Nanobody swaps against a bacterial DUF3846 protein

The target is a bacterial DUF3846 domain-containing protein. The site under study spans several strands and the neighbouring loops and helices, mixing hydrophobic and charged side chains.

Target sequence: MKAILIDPRGKPPVSEIDVVNELEPLQKIVGGYLEAHRLESGDLLLVDEDYNMKANPKFKGKFDIKWVVRPGRTRTDIFGGRGLIVGSKGDNFTDPKLNLLAASRLANIHIS

Starting nanobody: EVQLQESGGGLVQAGGSLRLSCAASGRFFSVSPMGWFRQAPGKEREFVAEISVSGGRTYYADSVKGRFTISRDNAKNTVYLQMNSLKPEDTAVYYCAAGFGGLRIASYWGQGTQVTVSS

A model of the two together, with the target as the first chain:
Amino acid sequence: MKAILIDPRGKPPVSEIDVVNELEPLQKIVGGYLEAHRLESGDLLLVDEDYNMKANPKFKGKFDIKWVVRPGRTRTDIFGGRGLIVGSKGDNFTDPKLNLLAASRLANIHIS
Amino acid sequence: EVQLQESGGGLVQAGGSLRLSCAASGRFFSVSPMGWFRQAPGKEREFVAEISVSGGRTYYADSVKGRFTISRDNAKNTVYLQMNSLKPEDTAVYYCAAGFGGLRIASYWGQGTQVTVSS
């Protein structure tokens, strides 16, 4: 399965990778138990649910996503560590609808 | 689609206990925080409890803290609400809920189960 990796300390920080579509391999990539966030494309952003509770997280750095809550209102959500963007069809993960360029514009990597 | 089905509601005397169950379908259970909300007649739906994907973090409304316990069994795709020391003001329809992420915006709801606490 294809996925888009957001890694604030990575070079490049946003890349396309192949992943095993199973819970444990996906958790290993992210470095913790997964929490899903729905993107405007209908794709899911998978992040470490406990990043902010960890004294020494495996993957460091932060990024944010800006999305429209409703017409005329936006929200910025900040995430720690790695993120994985995957597609969603029914109750299964699939290849993302977002391409690498669109995901690179969506994710704002925090420097420092 | 995620489907949620509650069970375990009923009539109980004050001071008694009930255990609610919520069976969830689909892969999203393994990546979704789960929660319970309740709605008494003529009142707004209110938050009761939430549990993280791993089960390692729990959150409770002040009105139920110390009396209610949320838990989950990811192998059975089931979330539970253990309700102890029940009071008449706990009388409500209890809804299982699933959401996507830390926004606490529930995207999926069960049909609800009635809990009635008599004095």
């Amino acid at each position: 399965m294809k996925a888009i990796l957001i890694d604030p300390r990575g070079k490049p920080p946003v890349s396309e990778i192949d992943v095993v579509n199973e819970l444990e391999p996906l958790q290993k990539i992210v470095g913790g138990y997964l929490e899903a966030h729905r993107l405007e494309s209908g794709d899911l952003l998978l992040v470490d649910e406990d990043y902010n509770m960890k004294a020494n997280p495996k993957f460091k750095g932060k990024f944010d996503i800006k999305w429209v809550v409703r017409p005329g209102r936006t929200r910025t959500d900040i995430f720690g560590g790695r993120g994985l963007i995957v597609g969603s069809k029914g109750d299964n993960f699939t290849d993302p609808k977002l391409n690498l360029l669109a995901a690179s514009r969506l994710a704002n990597i925090h420097i420092s | 689609e995620v489907q949620l089905q509650e069970s375990g509601g009923g009539l109980v005397q004050a001071g008694g206990s009930l255990r609610l169950s919520c069976a969830a379908s689909g892969r999203f259970f393994s990546v979704s925080p789960m929660g319970w909300f309740r709605q008494a007649p003529g009142k707004e739906r209110e938050f009761v409890a939430e549990i993280s994907v791993s089960g390692g973090r729990t959150y409770y409304a002040d009105s139920v803290k110390g009396r209610f316990t949320i838990s989950r069994d990811n192998a059975k795709n089931t979330v539970y609400l253990q309700m102890n020391s029940l009071k008449p003001e706990d009388t409500a329809v209890y809804y299982c809920a699933a959401g996507f992420g830390g926004l606490r915006i529930a995207s999926y709801w069960g049909q609800g189960t009635q809990v009635t606490v008599s004095s």

Numbering is sequential along each chain, not by an antibody scheme. Every structure and outcome here is computed, and none is measured. All swaps are in the binder, and each round is compared with the baseline, the best design so far. The starting nanobody has no reliable placement on the target.

1. For the p.Arg27Tyr/p.Phe28Tyr/p.Ser52Tyr variant, the predicted strength of binding shrinks. Tyrosines enter CDR1 and CDR2, but neither design settles into a defined pose, so contacts cannot explain the loss. The start remains the baseline.

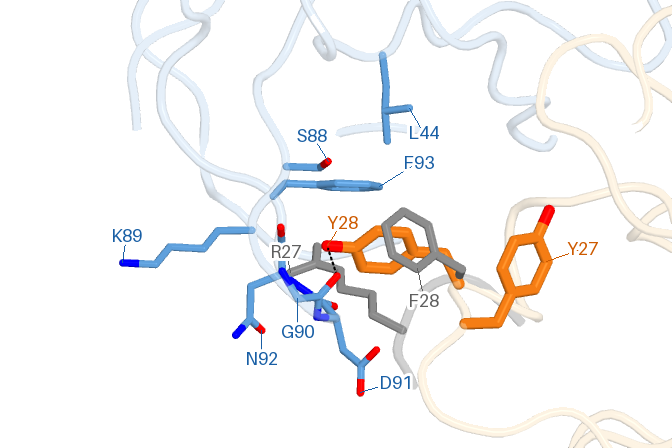
Binder swaps p.Arg27Tyr/p.Phe28Tyr near target Leu44, Asp91 and Phe93, with old side chains gray, new ones orange and target residues blue. The close-ups each come from a single predicted structure, whose polar contacts are dashed; the text counts only contacts that most of the models share.

2. Scored p.Phe28Leu/p.Phe100Val/p.Tyr108Ile. Predicted verdict: neutral. Three aromatic side chains in CDR1 and CDR3 become smaller aliphatic ones. Placement stays uncertain, leaving no contacts to compare, and the swaps are dropped.

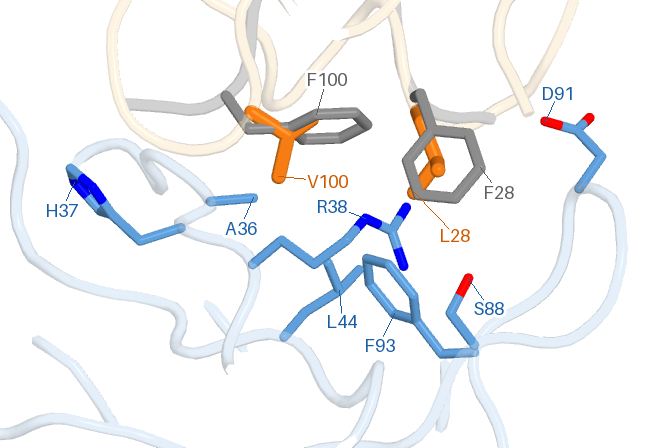
Swaps p.Phe28Leu/p.Phe100Val near target Ala36, Arg38, Leu44 and Phe93.

3. Versus the baseline, p.Gly99Leu/p.Phe100Met/p.Leu103Val is predicted to bind better. A defined pose emerges, with CDR3 Met100 resting on target Ala36 and pairing backbones with target Arg38. Binder Leu99 and Val103 make no lasting contact. Flexible methionine may help the loop lie along this strand, though its contribution is not isolated. All three swaps carry forward.

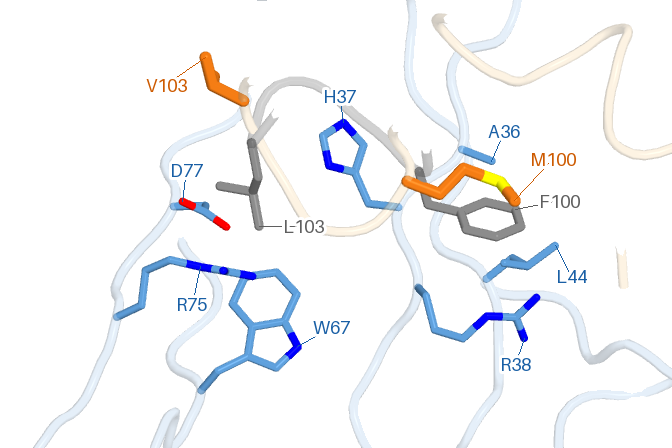
Swaps p.Phe100Met/p.Leu103Val near target Ala36, Arg38 and Arg75.

4. For p.Ser30Gly/p.Pro33Glu/p.Ser54Glu, the model expects binding to fall sharply. In the baseline, Ser30 grazes target Leu23 and Leu34, Pro33 lies against target Glu35, and Ser54 meets target Tyr33 while hydrogen-bonding to target Glu49. The variant has no dependable pose, plausibly because both new glutamates face acidic residues. The baseline stands.

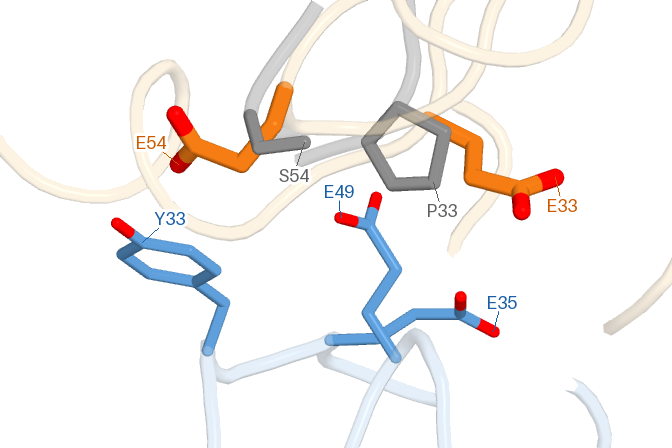
Swaps p.Pro33Glu/p.Ser54Glu beside target Tyr33, Glu35 and Glu49.

5. The p.Gly26His/p.Val53Leu/p.Ser54Asp variant is predicted to bind the target far worse. Beforehand, Gly26 brushes target Asp91, Val53 leans on target Glu35, and the CDR2 backbone at 53 and 54 hydrogen-bonds to target Glu49. Afterwards, placement is unresolved. A second acid at 54 again suggests repulsion, although the other swaps add bulk too. None is kept.

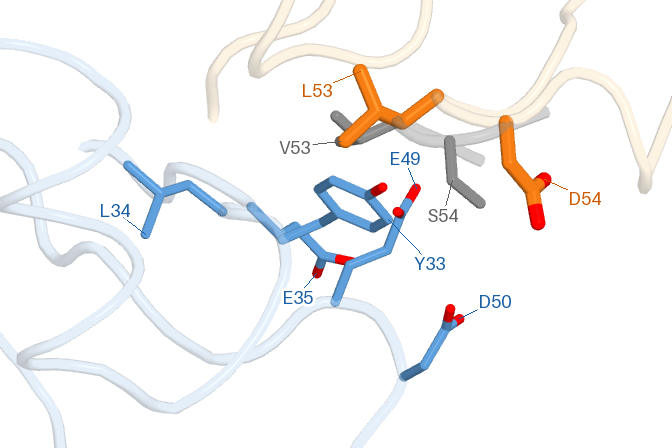
Swaps p.Val53Leu/p.Ser54Asp beside target Tyr33, Glu35, Glu49 and Asp50.

6. Under p.Arg27Tyr/p.Gly101Ile/p.Ile105Val, the interface is expected to become much weaker. Baseline Arg27 hydrogen-bonds to target Asn21 and lies against target Phe93. In CDR3, the Gly101 backbone bonds to target Arg75, which binder Ile105 grazes. The variant cannot be placed reliably; tyrosine may miss arginine's hydrogen bonds, and isoleucine may restrict the loop. The swaps are discarded.

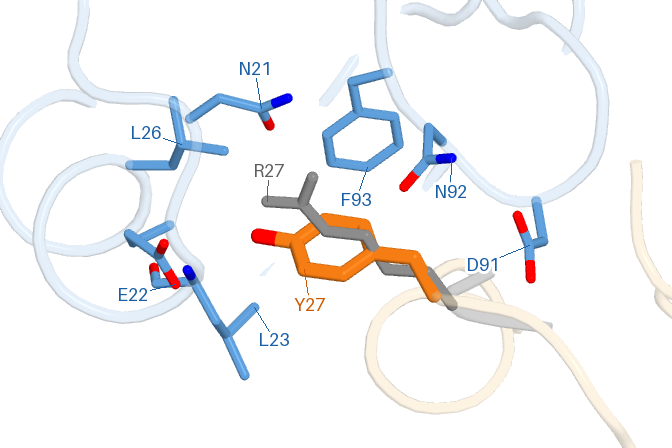
Swap p.Arg27Tyr near target Asn21, Asp91 and Phe93.

7. For the p.Gly102Gln/p.Val103Asp variant, the computed strength of binding grows. CDR3 position 102 trades a glancing contact with target His37 for one with target Arg75. Where binder Val103 has no regular partner, Asp103 forms a salt bridge with that arginine. This charge pairing is a plausible but unisolated cause, and both swaps join the baseline.

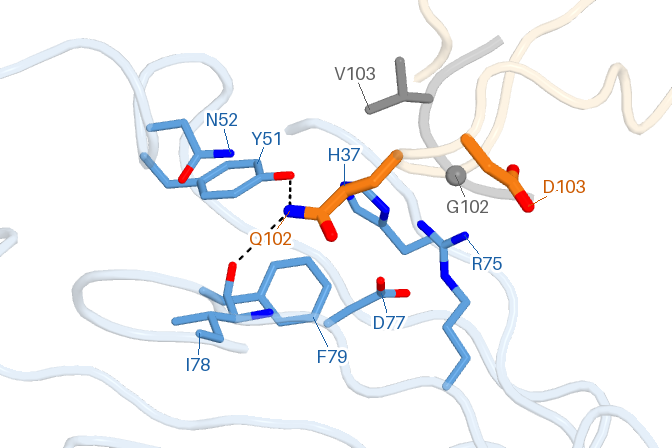
Swaps p.Gly102Gln/p.Val103Asp near target His37, Arg75 and Asp77.

8. Scored p.Val31Thr/p.Gln102Gly/p.Asp103Leu. Predicted verdict: a large loss. CDR1 Val31 sits among target Leu34, Ala36 and Phe93, pairing backbones with the alanine. Threonine brings a hydroxyl to this hydrophobic patch, while the CDR3 swaps remove the side chains meeting target Arg75, salt bridge included. Either could explain why no clear pose remains. The baseline stays.

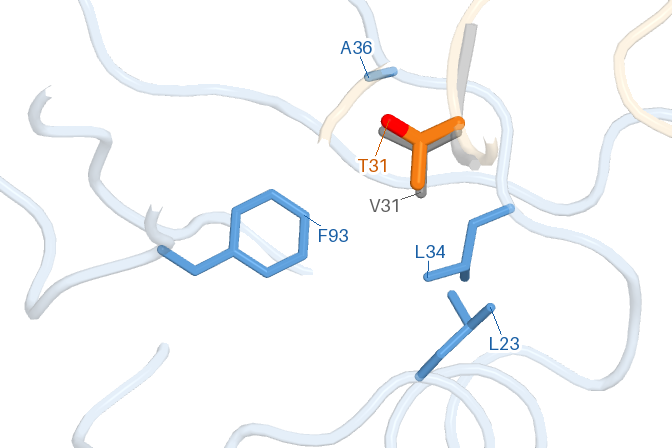
Swap p.Val31Thr among target Leu23, Leu34, Ala36 and Phe93.

9. Versus the baseline, p.Gly26Thr/p.Gly101Ser is predicted to bind worse. Thr26 turns a faint contact with target Asp91 into a hydrogen bond. Binder position 101, without a steady partner in the baseline, now brushes target His37, and binder Gln102 settles against it. However, binder Glu1 loses its backbone bond with target Gly90, and binder Phe28 leaves target Asp91. These losses may outweigh the additions. Both glycines stay.

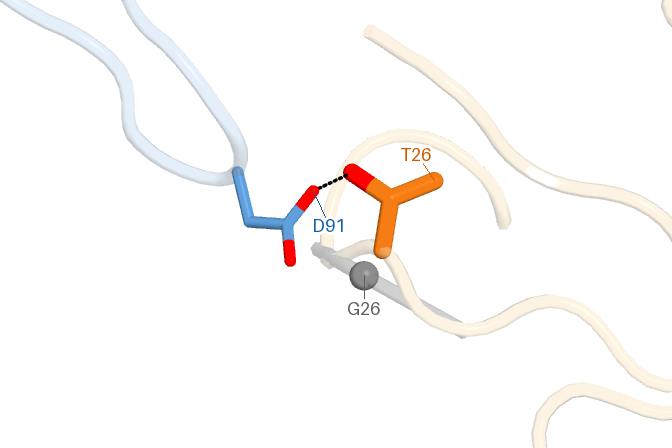
Swap p.Gly26Thr beside target Asp91.

10. For p.Val31Arg/p.Ser52Asp, the model expects binding to fall steeply. A long, charged arginine replaces the valine nestled against target Leu34, Ala36 and Phe93, and an acid replaces the CDR2 serine grazing target Glu49. No trustworthy pose results, so crowding and repulsion are only inferences. Neither swap is retained.

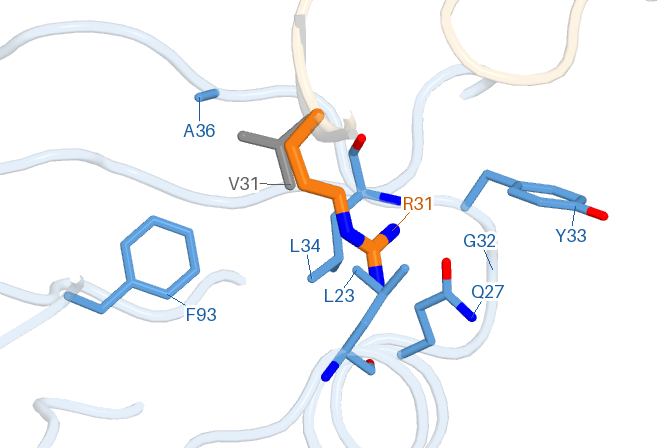
Swap p.Val31Arg, overlaid on the baseline pose, near target Leu23, Leu34, Ala36 and Phe93.

11. The p.Phe28Trp/p.Met100Thr/p.Gly101Glu variant is predicted to bind the target far worse. Baseline Phe28 fits against target Leu44, Ser88 and Asp91 through Phe93, Met100 covers target Ala36, and Gly101 has no stable contact. The variant's placement is uncertain. Tryptophan may be too large and threonine too short and polar, while glutamate may limit loop flexibility. The baseline is unchanged.

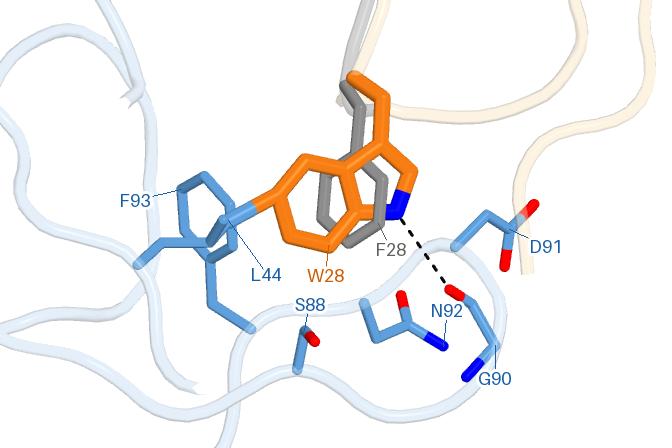
Swap p.Phe28Trp near target Leu44, Ser88, Asp91 and Phe93.

12. Under p.Phe28Ile/p.Ser107Glu, the modelled interface becomes much stronger. Ile28 gives up phenylalanine's broad packing but still touches target Asp91, which now hydrogen-bonds to the binder backbone at 26, 27 and 28. Binder Val2 also reaches that aspartate, while binder Glu1 releases target Gly90. In CDR3, Glu107 replaces an unengaged serine and forms a salt bridge with target Arg38. Better CDR1 seating and charge pairing may both contribute. Both swaps carry forward.

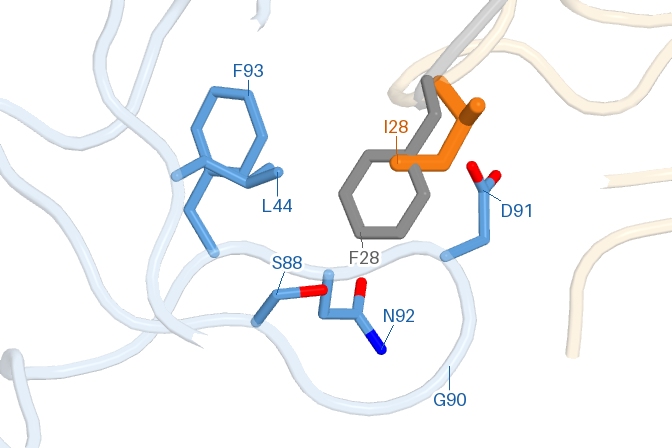
Swap p.Phe28Ile near target Leu44, Gly90, Asp91 and Phe93.

13. For the p.Ser30Thr/p.Tyr108Asn variant, the predicted strength of binding shrinks. Ser30 rests on target Leu23, whereas Thr30 only skims it and target Leu34. Asn108, probably too short, loses tyrosine's hydrogen bond to target Arg38. Binder Glu1 regains target Gly90, but target Asp91 loses its packing with binder Val2 and its bonds to binder Gly26 and Arg27. The swaps are dropped.

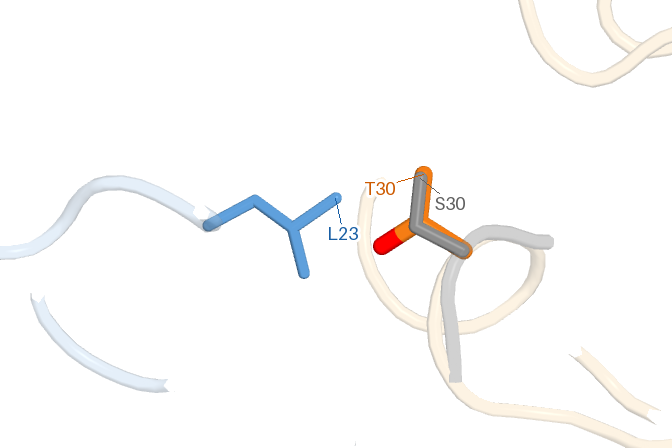
Swap p.Ser30Thr beside target Leu23.

14. Scored p.Ser52Leu/p.Met100Trp. Predicted verdict: a large loss. Leu52 presses on target Glu49, which serine only grazes, possibly shielding a charge from water. Trp100 keeps methionine's contacts with target Ala36, Arg38 and Leu44 but loses target His37. These modest changes do not explain the size of the drop. The baseline holds.

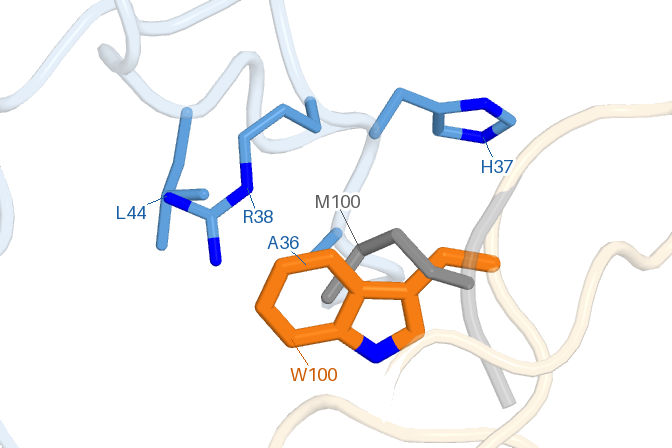
Swap p.Met100Trp beside target Ala36, His37, Arg38 and Leu44.

15. Versus the baseline, p.Val31Ile/p.Glu107Asp is predicted to bind far worse. Ile31 keeps valine's contacts except target Leu46, and Asp107 still pairs with target Arg38. Elsewhere, binder Gly26 loses its bond to target Asp91, binder Ile28 shifts its packing from that residue to target Leu44, and binder Arg27 leaves target Phe93. CDR3 gains contacts with target Arg38 and Trp67, but these conservative swaps appear to unseat CDR1. Neither is kept.

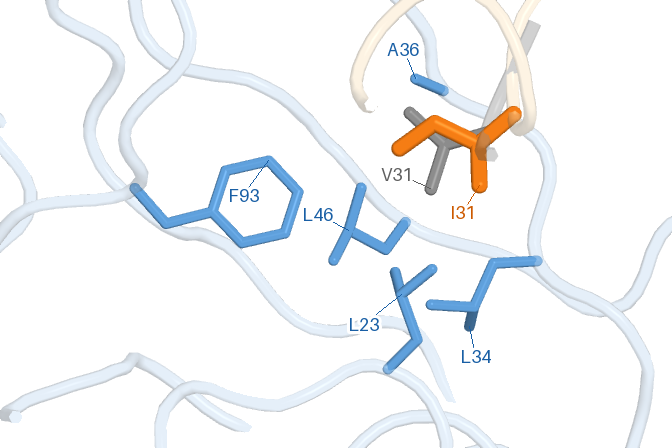
Swap p.Val31Ile among target Leu34, Ala36, Leu46 and Phe93.

16. For p.Pro33Ala/p.Met100Phe/p.Gln102Lys, the model expects binding to rise. Ala33 gives up proline's contact with target Glu35, and the restored Phe100 covers target Ala36, Arg38 and Leu44 but not His37. Lys102 keeps glutamine's contacts with target His37, Asp77 and the Ile78 backbone, adding target Phe79. Binder Val53 also gains packing against target Glu49. Lysine's charge may suit the nearby aspartate, but credit cannot be divided. All three swaps are kept.

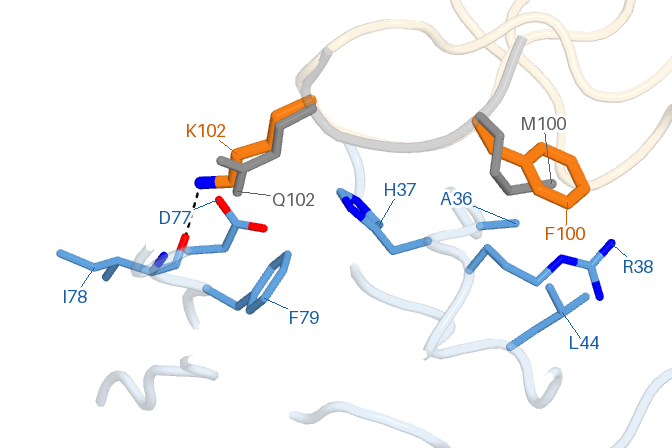
Swaps p.Met100Phe/p.Gln102Lys near target Ala36, His37, Asp77 and Phe79.

17. The p.Ser52His/p.Phe100Val/p.Gly101Thr variant is predicted to bind the target far worse. His52 gains a hydrogen bond to target Glu49, but Val100 scarcely reaches the patch phenylalanine covers. Thr101 touches target His37 and forfeits glycine's backbone pairing with target Ala36. Binder Ser25 and Gly26 lose contacts with target Asp91, and binder Ser30 with target Leu23. A looser fit along the strand plausibly contributes. The swaps are discarded.

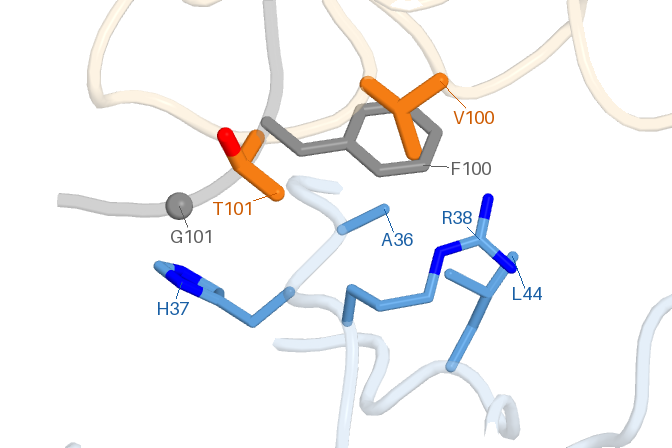
Swaps p.Phe100Val/p.Gly101Thr beside target Ala36, His37, Arg38 and Leu44.

The best design comes from round 16 and differs from the start by p.Phe28Ile/p.Pro33Ala/p.Gly99Leu/p.Gly102Lys/p.Leu103Asp/p.Ser107Glu. It is predicted to bind far better than the start, with a confidently modelled interface.

Final sequence: EVQLQESGGGLVQAGGSLRLSCAASGRIFSVSAMGWFRQAPGKEREFVAEISVSGGRTYYADSVKGRFTISRDNAKNTVYLQMNSLKPEDTAVYYCAALFGKDRIAEYWGQGTQVTVSS

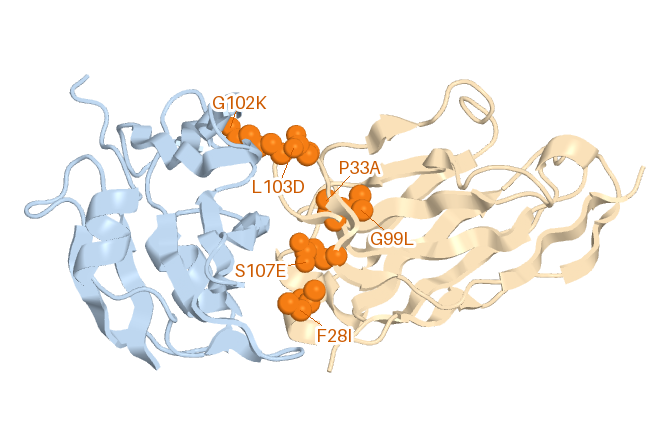
The whole final complex, with the target pale blue, the binder pale orange and side chains that differ from the start as orange spheres.

The predictions favor a closely fitted hydrophobic centre. Binder Val31 fills the patch at target Leu34, Leu46 and Phe93, phenylalanine or methionine at binder 100 covers target Ala36 and Leu44, and binder Val31 and Gly101 pair backbones with that alanine. In CDR1, Gly26, Arg27 and Ile28 offer their backbone to target Asp91, while compact CDR2 Val53 and Ser54 hold target Glu49.

Around this centre, the predictions favor complementary charges: binder Asp103 for target Arg75, binder Glu107 with Tyr108 for target Arg38, and binder Lys102 near target Asp77. Binder Arg57 and Arg104, never swapped, pair with target acids at 49, 50 and 35. The predictions disfavor acids at binder 33, 52 or 54, bulk at 52, tryptophan at 28 or 100, short side chains at 100, and replacement of Val31 or Gly101, though each of these warnings rests on swaps made in combination.